Edits to a minibinder against an archaeal ACT domain protein

The target was an ACT domain-containing protein from a Euryarchaeota archaeon, possibly a single domain of it. The site spanned an exposed strand edge, the adjoining sheet face and a neighbouring helix.

Target sequence: MSLLRGVVSLKQFEIFIKNRPGELARVAEALAANGINIVAIASERTRKPMIKIVTNDEQSTQSALSNGKFKFEEHELIVLELSDSPGELVKIARKLANRGLNVESIHILGRQDEYTRIGIVVDNIEKAKDALRL

Starting binder, 64 residues: GPDYDAWSAQVRSRDTGEHAVYVFESDGRLTDAQVDAGIRLLERLARENPDLNVTLEFRPRPPQ

This is the structural model for those sequences.
């Protein structure tokens, strides 16, 4: 049995980019110039080209993206520390599904001792917090 | 094969190493079994590759 640990509020940034080469590098360079680590990253190019990131410093990220004139949105993550026992994340996903919630993204944010830090993006964060009693 | 499309992409950051993204698409809302399979893949990839950052994306197949 693994202990579900509390939420540290982190954000996923969704940065809207042009559908052309070099856009990811431009974002990464802006963050690196401000000393910001990208902890997790994903991209989508189909209907609305964007880069999704989680970083180690949300206020600096917001400032860097604004100063670089990027258009972006922010979405709160559910952050959990789970034991390394397989199946714990499946149990959480099922609790969310039983409440009609859709899991959109799962990020590994880090590993510390015998715990893995996971970030989850869902379609309704407040309902998800209620479902997980957070 | 699985009931979903999966592929990976790498994005490199100077400070975080390699990132792998696995996208799971289906014709509708993914079933619990499909999500379970993606999560078990993530758990295995993370265990076998301790320096690899892994993201799963679950989304419906885009319209034509």
């Amino acid at each position: 049995m693994s202990l579900l640990r509390g939420v540290v509020s982190l954000k996923q940034f969704e940065i809207f980019i042009k559908n052309r080469p070099g856009e990811l590098a431009r974002v990464a360079e802006a963050l690196a110039a401000n000393g910001i680590n990208i902890v997790a990253i994903a991209s989508e190019r189909t209907r609305k080209p964007m880069i999704k990131i989680v970083t180690n410093d949300e206020q600096s990220t917001q400032s860097a993206l604004s100063n670089g004139k990027f258009k972006f949105e922010e979405h709160e993550l559910i952050v959990l520390e789970l034991s390394d026992s397989p199946g714990e994340l499946v149990k959480i996903a099922r609790k969310l599904a039983n409440r009609g919630l859709n899991v959109e993204s799962i990020h590994i944010l880090g590993r510390q001792d015998e715990y893995t830090r996971i970030g989850i993006v869902v379609d309704n964060i407040e309902k998800a917090k209620d479902a997980l009693r957070l | 094969g699985p009931d979903y499309d999966a592929w990976s992409a790498q994005v490199r950051s100077r400070d975080t190493g390699e990132h792998a993204v696995y996208v799971f698409e289906s014709d509708g809302r993914l079933t619990d079994a499909q999500v379970d399979a993606g999560i078990r893949l993530l758990e295995r990839l993370a265990r076998e590759n301790p320096d690899l950052n892994v993201t799963l994306e679950f989304r419906p197949r885009p319209p034509q």

At the start, binder Val54, Leu56 and Phe58, in strand 3, paired backbone to backbone with target Ile108, Ile106 and Glu104. The binder's helix set Ile39 and Leu42 against a hydrophobic patch formed by target Leu89, Val90, Ile106 and Ile108. All structures and binding outcomes here were computed rather than measured. Each trial was built on and compared with the best design so far, called the reference.

1. Variant G17N, modelled against the target, showed essentially no change in affinity. Binder position 17, in strand 2, made no lasting contact as either glycine or asparagine, so the added amide apparently had no partner. The edit was not kept.

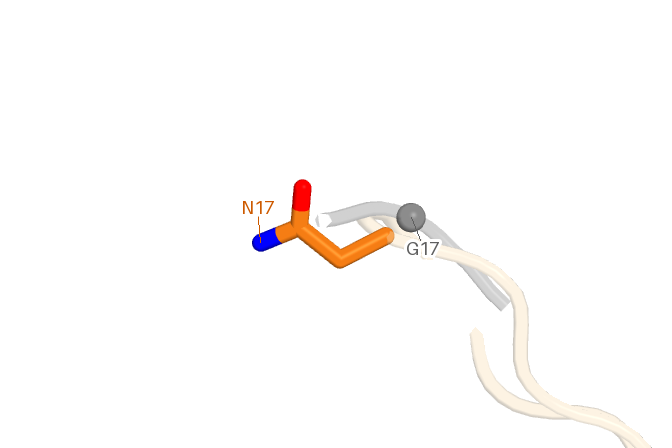
G17N, with the old residue in gray and the new in orange; target residues, blue in close-ups, are too distant to appear. Throughout, dashed lines are the polar contacts of just the one model drawn; the discussion ignores those that don't recur across predictions.

2. Versus the reference, the T16V/F58Y/R59N variant was predicted to be the weaker binder. In binder strand 3, Phe58 had rested on target Val103 and Ile106, and Arg59 had formed a salt bridge with target Glu44; loop residue Thr16 had no stable contact. The variant could not be placed reliably and was dropped. A hydroxyl near nonpolar side chains or the missing charge may have been responsible.

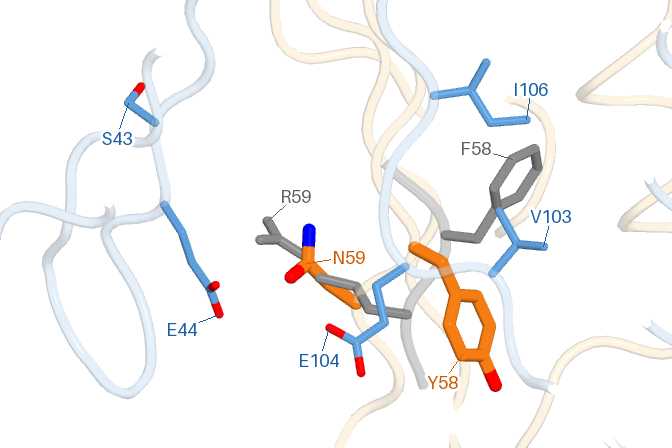
F58Y and R59N with target Glu44, Val103, Glu104 and Ile106.

3. Relative to the reference, L42Q/P50Y gave a poorer predicted binder. Leu42, in the binder's helix, had lain against target Ile106 and Ile108, while the backbone of loop residue Pro50 hydrogen-bonded to target Arg111. No dependable binding mode emerged. Polar glutamine plausibly suited the isoleucines badly, though its effect could not be separated from the tyrosine's. Neither edit was kept.

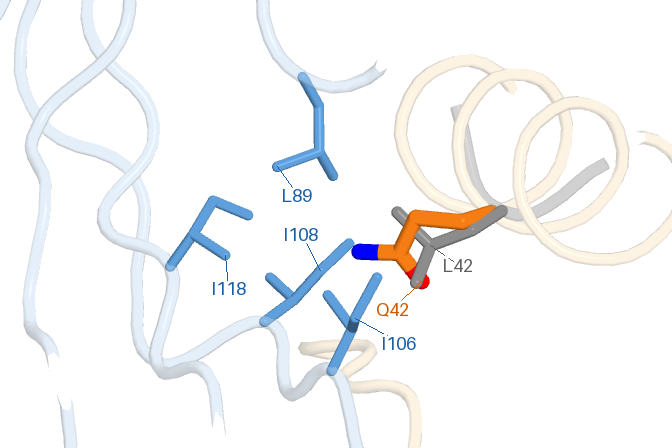
L42Q with target Leu89, Ile106, Ile108 and Ile118.

4. When R14Q and E43R were introduced into the reference, predicted binding was greatly weakened. Binder Arg14, in a loop, had no persistent contact, but helix residue Glu43 had hydrogen-bonded to the backbone of target Gly87. Arginine cannot replace a carboxylate as an acceptor, which may explain the loss, although the variant's placement was uncertain. Both edits were discarded.

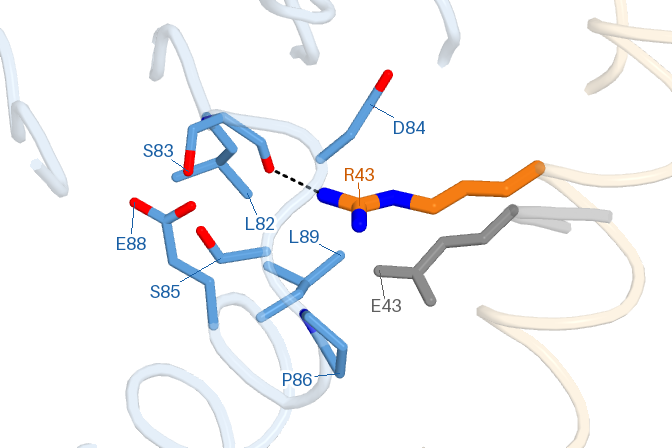
E43R with target Ser85, Pro86, Glu88 and Leu89.

5. On this prediction, D5E left binding about the same. Neither acid at this binder strand 1 position engaged the target steadily. Elsewhere, binder Glu43 gained a hydrogen bond to the backbone of target Leu89, and binder Arg59 lost its salt bridge to target Glu44, changes that perhaps offset each other. The reference stood.

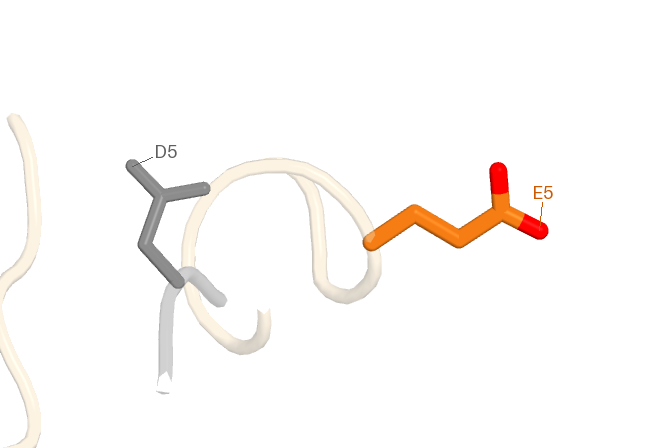
D5E, with no target residue near enough to draw.

6. Variant H19Y/L56Q showed a large loss in computed affinity. Binder His19, in strand 2, had touched target Ile41, and binder Leu56 had met target Ile106 through both backbone and side chain. The variant found no convincing position and was dropped. Glutamine can still pair through its backbone, so its polar side chain was a likelier problem, as was the bulkier tyrosine.

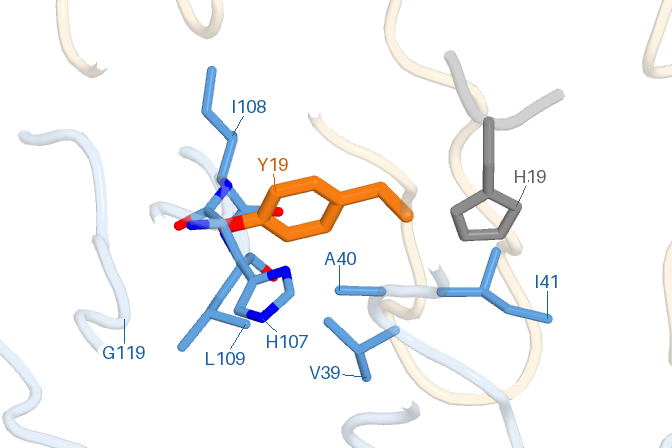
H19Y with target Val39, Ala40, Ile41 and His107.

7. Versus the reference, the T16M/E43V/F58N variant was expected to bind more weakly. Binder Thr16 had lain off the interface. Valine could not reproduce the hydrogen bond from binder Glu43 to target Gly87, and asparagine lacked the ring with which binder Phe58 covered target Val103 and Ile106. Either could have mattered, but no trustworthy structure was obtained. The edits were not kept.

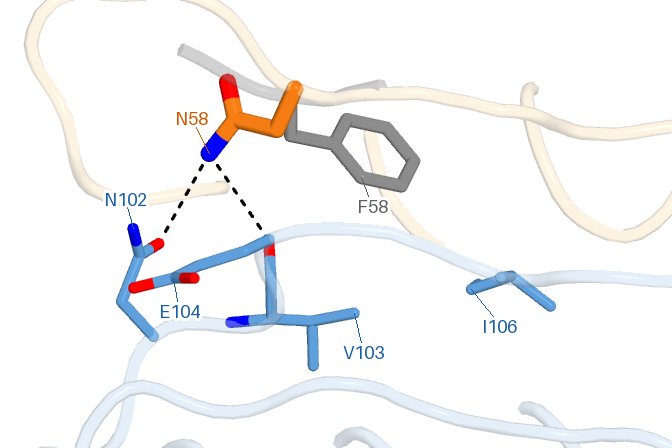
F58N with target Asn102, Val103, Glu104 and Ile106.

8. Relative to the reference, D15T/V21E made a roughly equivalent binder in the model. Binder loop position 15 stayed out of steady contact. In strand 2, Glu21 kept valine's contact with target Ala42 and added hydrogen bonds to the side chain and backbone of target Ser43. The cost of stripping water from a carboxylate may have cancelled their benefit. The reference was unchanged.

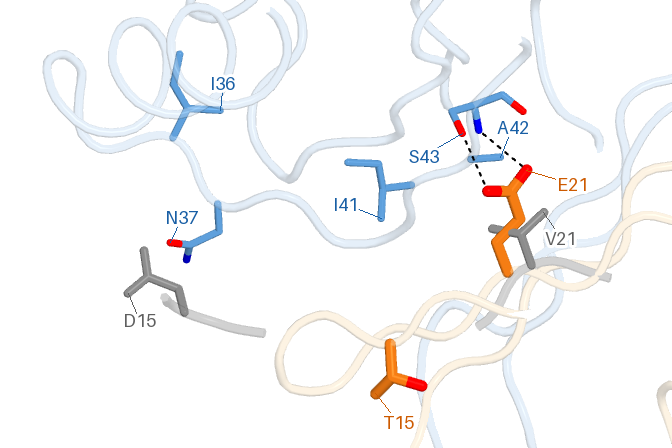
V21E and D15T with target Asn37, Ile41, Ala42 and Ser43.

9. When I39F, T55N and E57Y were introduced, modelled binding was much weaker. Binder Ile39 had sat among target Leu89, Val90 and Ile106. On binder strand 3, Thr55 had hydrogen-bonded to target His107, while Glu57 had bonded to target Ser105 and paired with Lys52. Crowding by the new rings or loss of these polar contacts was plausible, but the complex was too uncertain to tell. All were discarded.

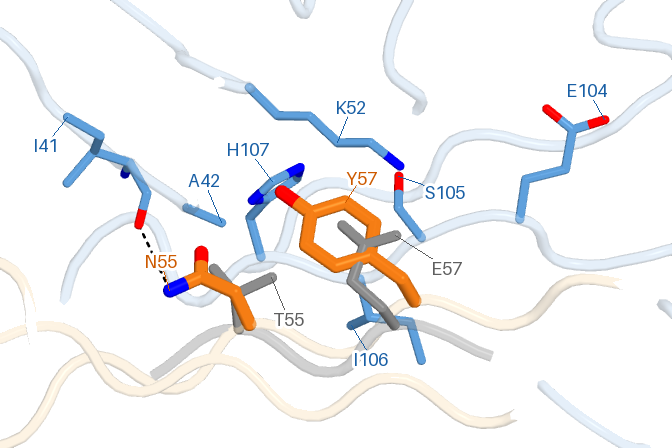
E57Y and T55N with target Ala42, Lys52, Ser105 and His107.

10. On this prediction, P50V made binding far stronger. In the loop after the binder's helix, proline's backbone hydrogen bond to target Arg111 gave way to valine packing against that residue, and the binder shifted. Binder Pro2 reached target Ala97, while binder Tyr4 met target Asn102 and hydrogen-bonded to the backbone of Val103. Binder His19, Val21 and Ile39 lost contact with target Ile41, Ala42 and Ile106, respectively. Removing proline's backbone constraint may have let the binder settle more favourably. This variant became the reference.

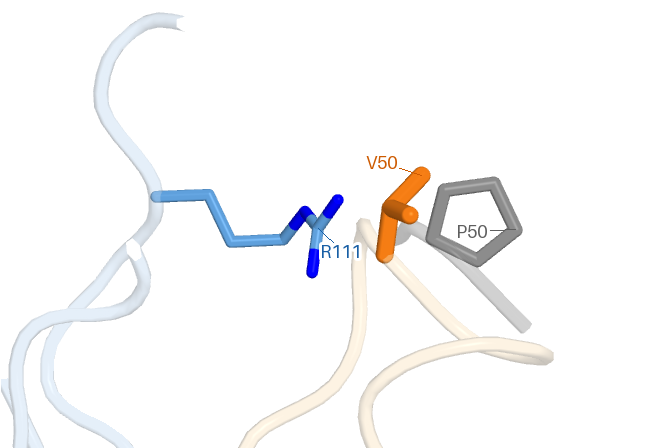
P50V with target Arg111.

11. Variant R40Y/E57L/P60R showed a gain in predicted affinity. In the binder's helix, Arg40 had only grazed target Val90, whereas Tyr40 lay against both Gly87 and Val90. Binder Glu57 had paired with target Lys52 but sat near the like charge of Glu44; leucine instead contacted target Ala42 and Ser105. Binder Arg60, replacing an unengaged proline, touched target Asn102 and made a backbone hydrogen bond to target Arg47. Added packing and relief of repulsion may both have helped. The edits entered the reference together.

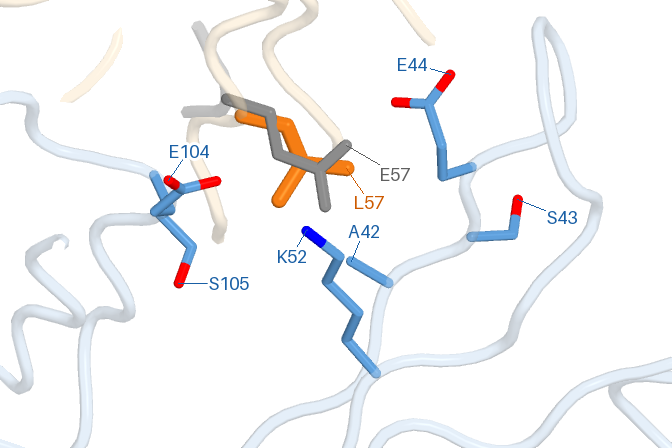
E57L with target Ala42, Glu44, Lys52 and Ser105.

12. Versus the reference, the T16G variant was computed to be much the weaker binder. Neither residue in this binder loop held a target contact, so local contacts did not explain it. The binder shifted, regaining the His19, Val21 and Ile39 contacts given up in trial 10. It lost the packing of Pro2 on target Ala97 and of Gln10 on target Ala42, along with Tyr4's bond to target Val103. Glycine may have loosened the loop between strands 1 and 2. Thr16 was retained.

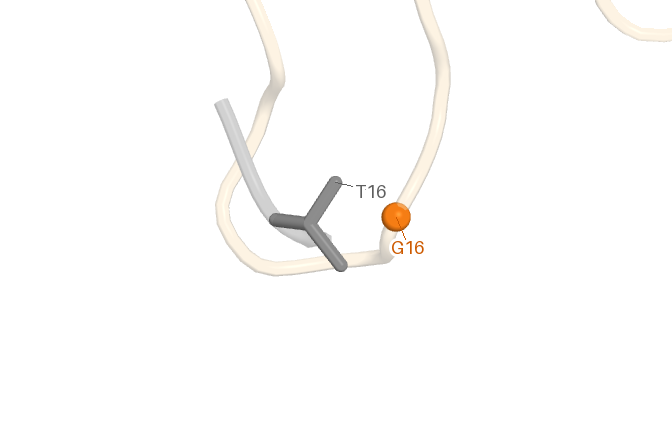
T16G, with no target residue near enough to draw.

13. Relative to the reference, Q10K/D36L/L42K gave a far poorer predicted binder. Binder Gln10, in strand 1, had hydrogen-bonded to the backbone of target Ser43. In the binder's helix, Asp36 had formed a salt bridge with target Arg94, and Leu42 had covered target Ile106 and Ile108. No reliable arrangement was found. Burying lysine against isoleucines would be costly, but any of the edits could have contributed. None was kept.

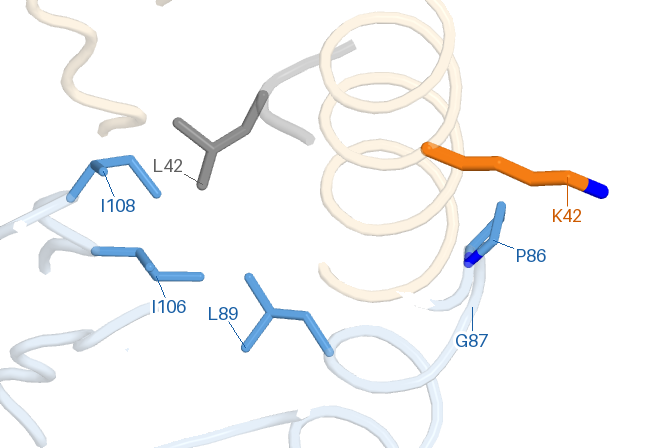
L42K with target Leu89, Ile106 and Ile108.

14. When R12Y and N53L were introduced, predicted binding improved. In binder strand 1, Tyr12 kept arginine's contacts with target Leu24 and Ile41 but lost its hydrogen bond to Ser43. In strand 3, Asn53 had touched target Ala40 and Ile41, whereas leucine lay along Ile38, Val39 and Ala40. Binder His19 also reached target Leu24, and binder Arg59 moved from the like-charged target Arg47 to Thr46, while binder Arg60 lost its bond to Arg47. The more hydrophobic pair probably suited this largely nonpolar surface. Both edits were carried forward.

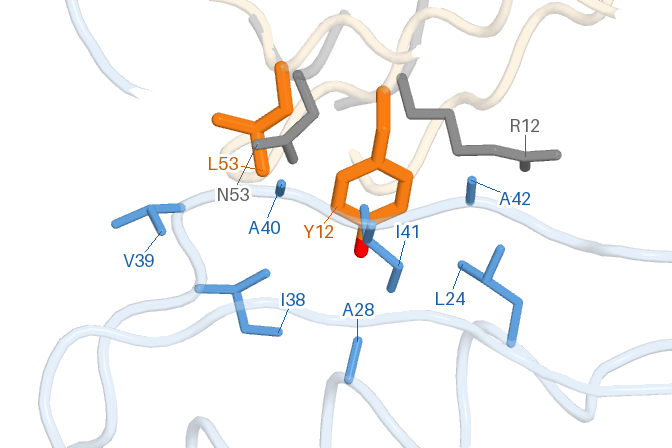
N53L and R12Y with target Leu24, Ile38, Val39, Ala40 and Ile41.

15. On this prediction, L42Q/A46E/R59E made binding far weaker. In the binder's helix, Gln42 kept contact with target Ile108 but lost Ile106, and Glu46 lacked alanine's backbone hydrogen bond to target Arg111. Binder Glu59 lay against target Glu44 instead of Thr46. Binder Pro2 and Arg60 also left target Ala97 and Asn102, respectively. Polar groups on the hydrophobic patch and the meeting of acids were both plausible causes. The edits were discarded.

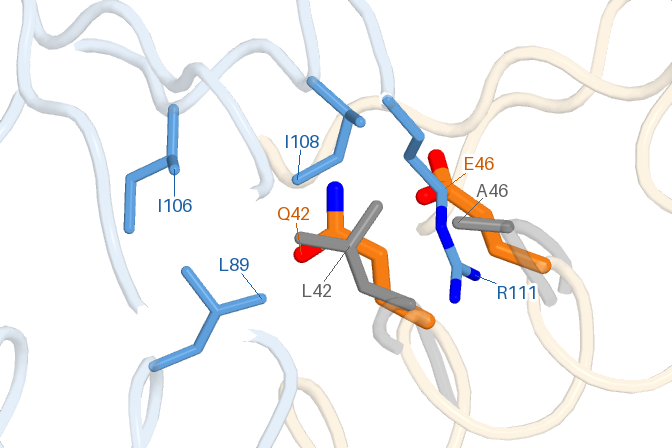
L42Q and A46E with target Leu89, Ile106, Ile108 and Arg111.

16. Variant R14K/L56M showed no appreciable change in computed affinity. Binder Arg14 by now hydrogen-bonded to target Asn37 and the backbone of Ile38, and lysine did the same. Binder Met56 preserved the backbone pairing with target Ile106 but lost the side-chain packing. Binder Tyr40, Leu53 and Phe58 picked up target Gly87, Ile41 and Ile106, respectively, perhaps compensating. The reference stood.

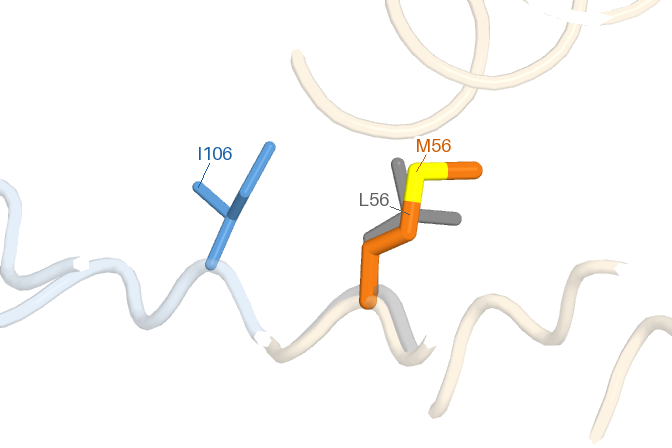
L56M with target Ile106.

17. Versus the reference, the R60E variant was predicted to bind about equally well. At the end of binder strand 3, Arg60 had touched target Asn102 and formed a salt bridge with Asp123. Glutamate put a like charge near Asp123 but hydrogen-bonded to Asn102 and, through its backbone, to target Arg47, which binder Arg59 again approached. Gains and penalties apparently balanced, and the edit was not kept.

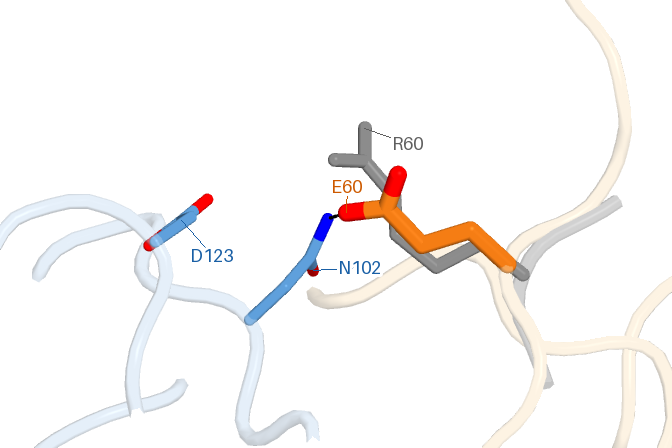
R60E with target Asn102 and Asp123.

18. Relative to the reference, L42M/A46Y/L56I made a comparable binder in the model. Binder Met42 still covered target Ile106 and Ile108, and binder Ile56 kept both pairing and packing with Ile106. Binder Tyr46 lay against target Ile108 and Arg111 and hydrogen-bonded to the latter's backbone, while binder Asp36 gained contact with target Val90. The patch seemed to tolerate other hydrophobic shapes without rewarding them. The reference was retained.

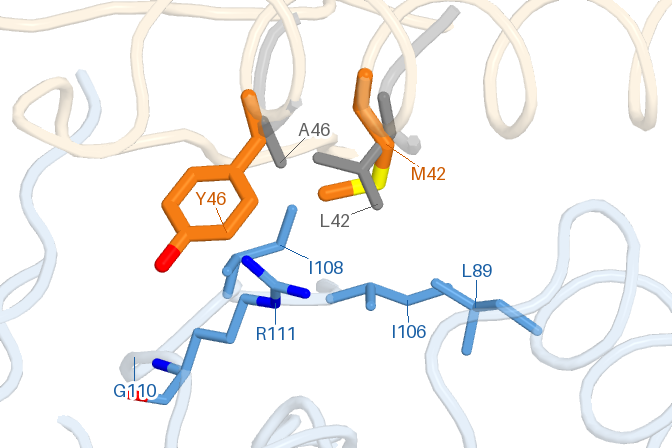
A46Y and L42M with target Leu89, Ile106, Ile108 and Arg111.

The best design was that of trial 14, carrying R12Y, R40Y, P50V, N53L, E57L and P60R. It was predicted to bind far better than the starting design, and its interface was modelled with confidence.

Final sequence: GPDYDAWSAQVYSRDTGEHAVYVFESDGRLTDAQVDAGIYLLERLARENVDLLVTLLFRRRPPQ

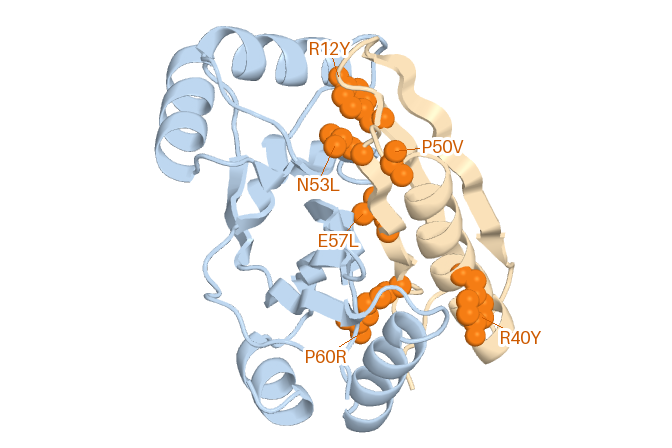
The final complex, with the target in pale blue, the binder in pale orange and side chains that differ from the start as orange spheres.

The predictions favoured a binder that paired positions 54, 56 and 58 with the target's edge strand and covered target Leu89, Val90, Val103, Ile106 and Ile108 with hydrophobic side chains at 39, 42, 56 and 58. Valine in place of binder Pro50 was the only gain isolated to one edit; it probably acted through the binder's seating, since it held no steady contact in the final complex. Within combined edits, the predictions also favoured binder Tyr12, Leu53 and Leu57 over the target's sheet face and Tyr40 against its helix. Polar contacts bordered this core, from binder Gln10, Arg14, Asp36 and Thr55 to target Ser43, Asn37, Arg94 and His107, respectively, while binder position 60 accepted either charge.

The predictions argued against glycine at binder position 16. Less certainly, because these edits came with others, they disfavoured polar or charged side chains at binder positions 42, 56 and 58, and the replacement of binder Glu43 by arginine or valine.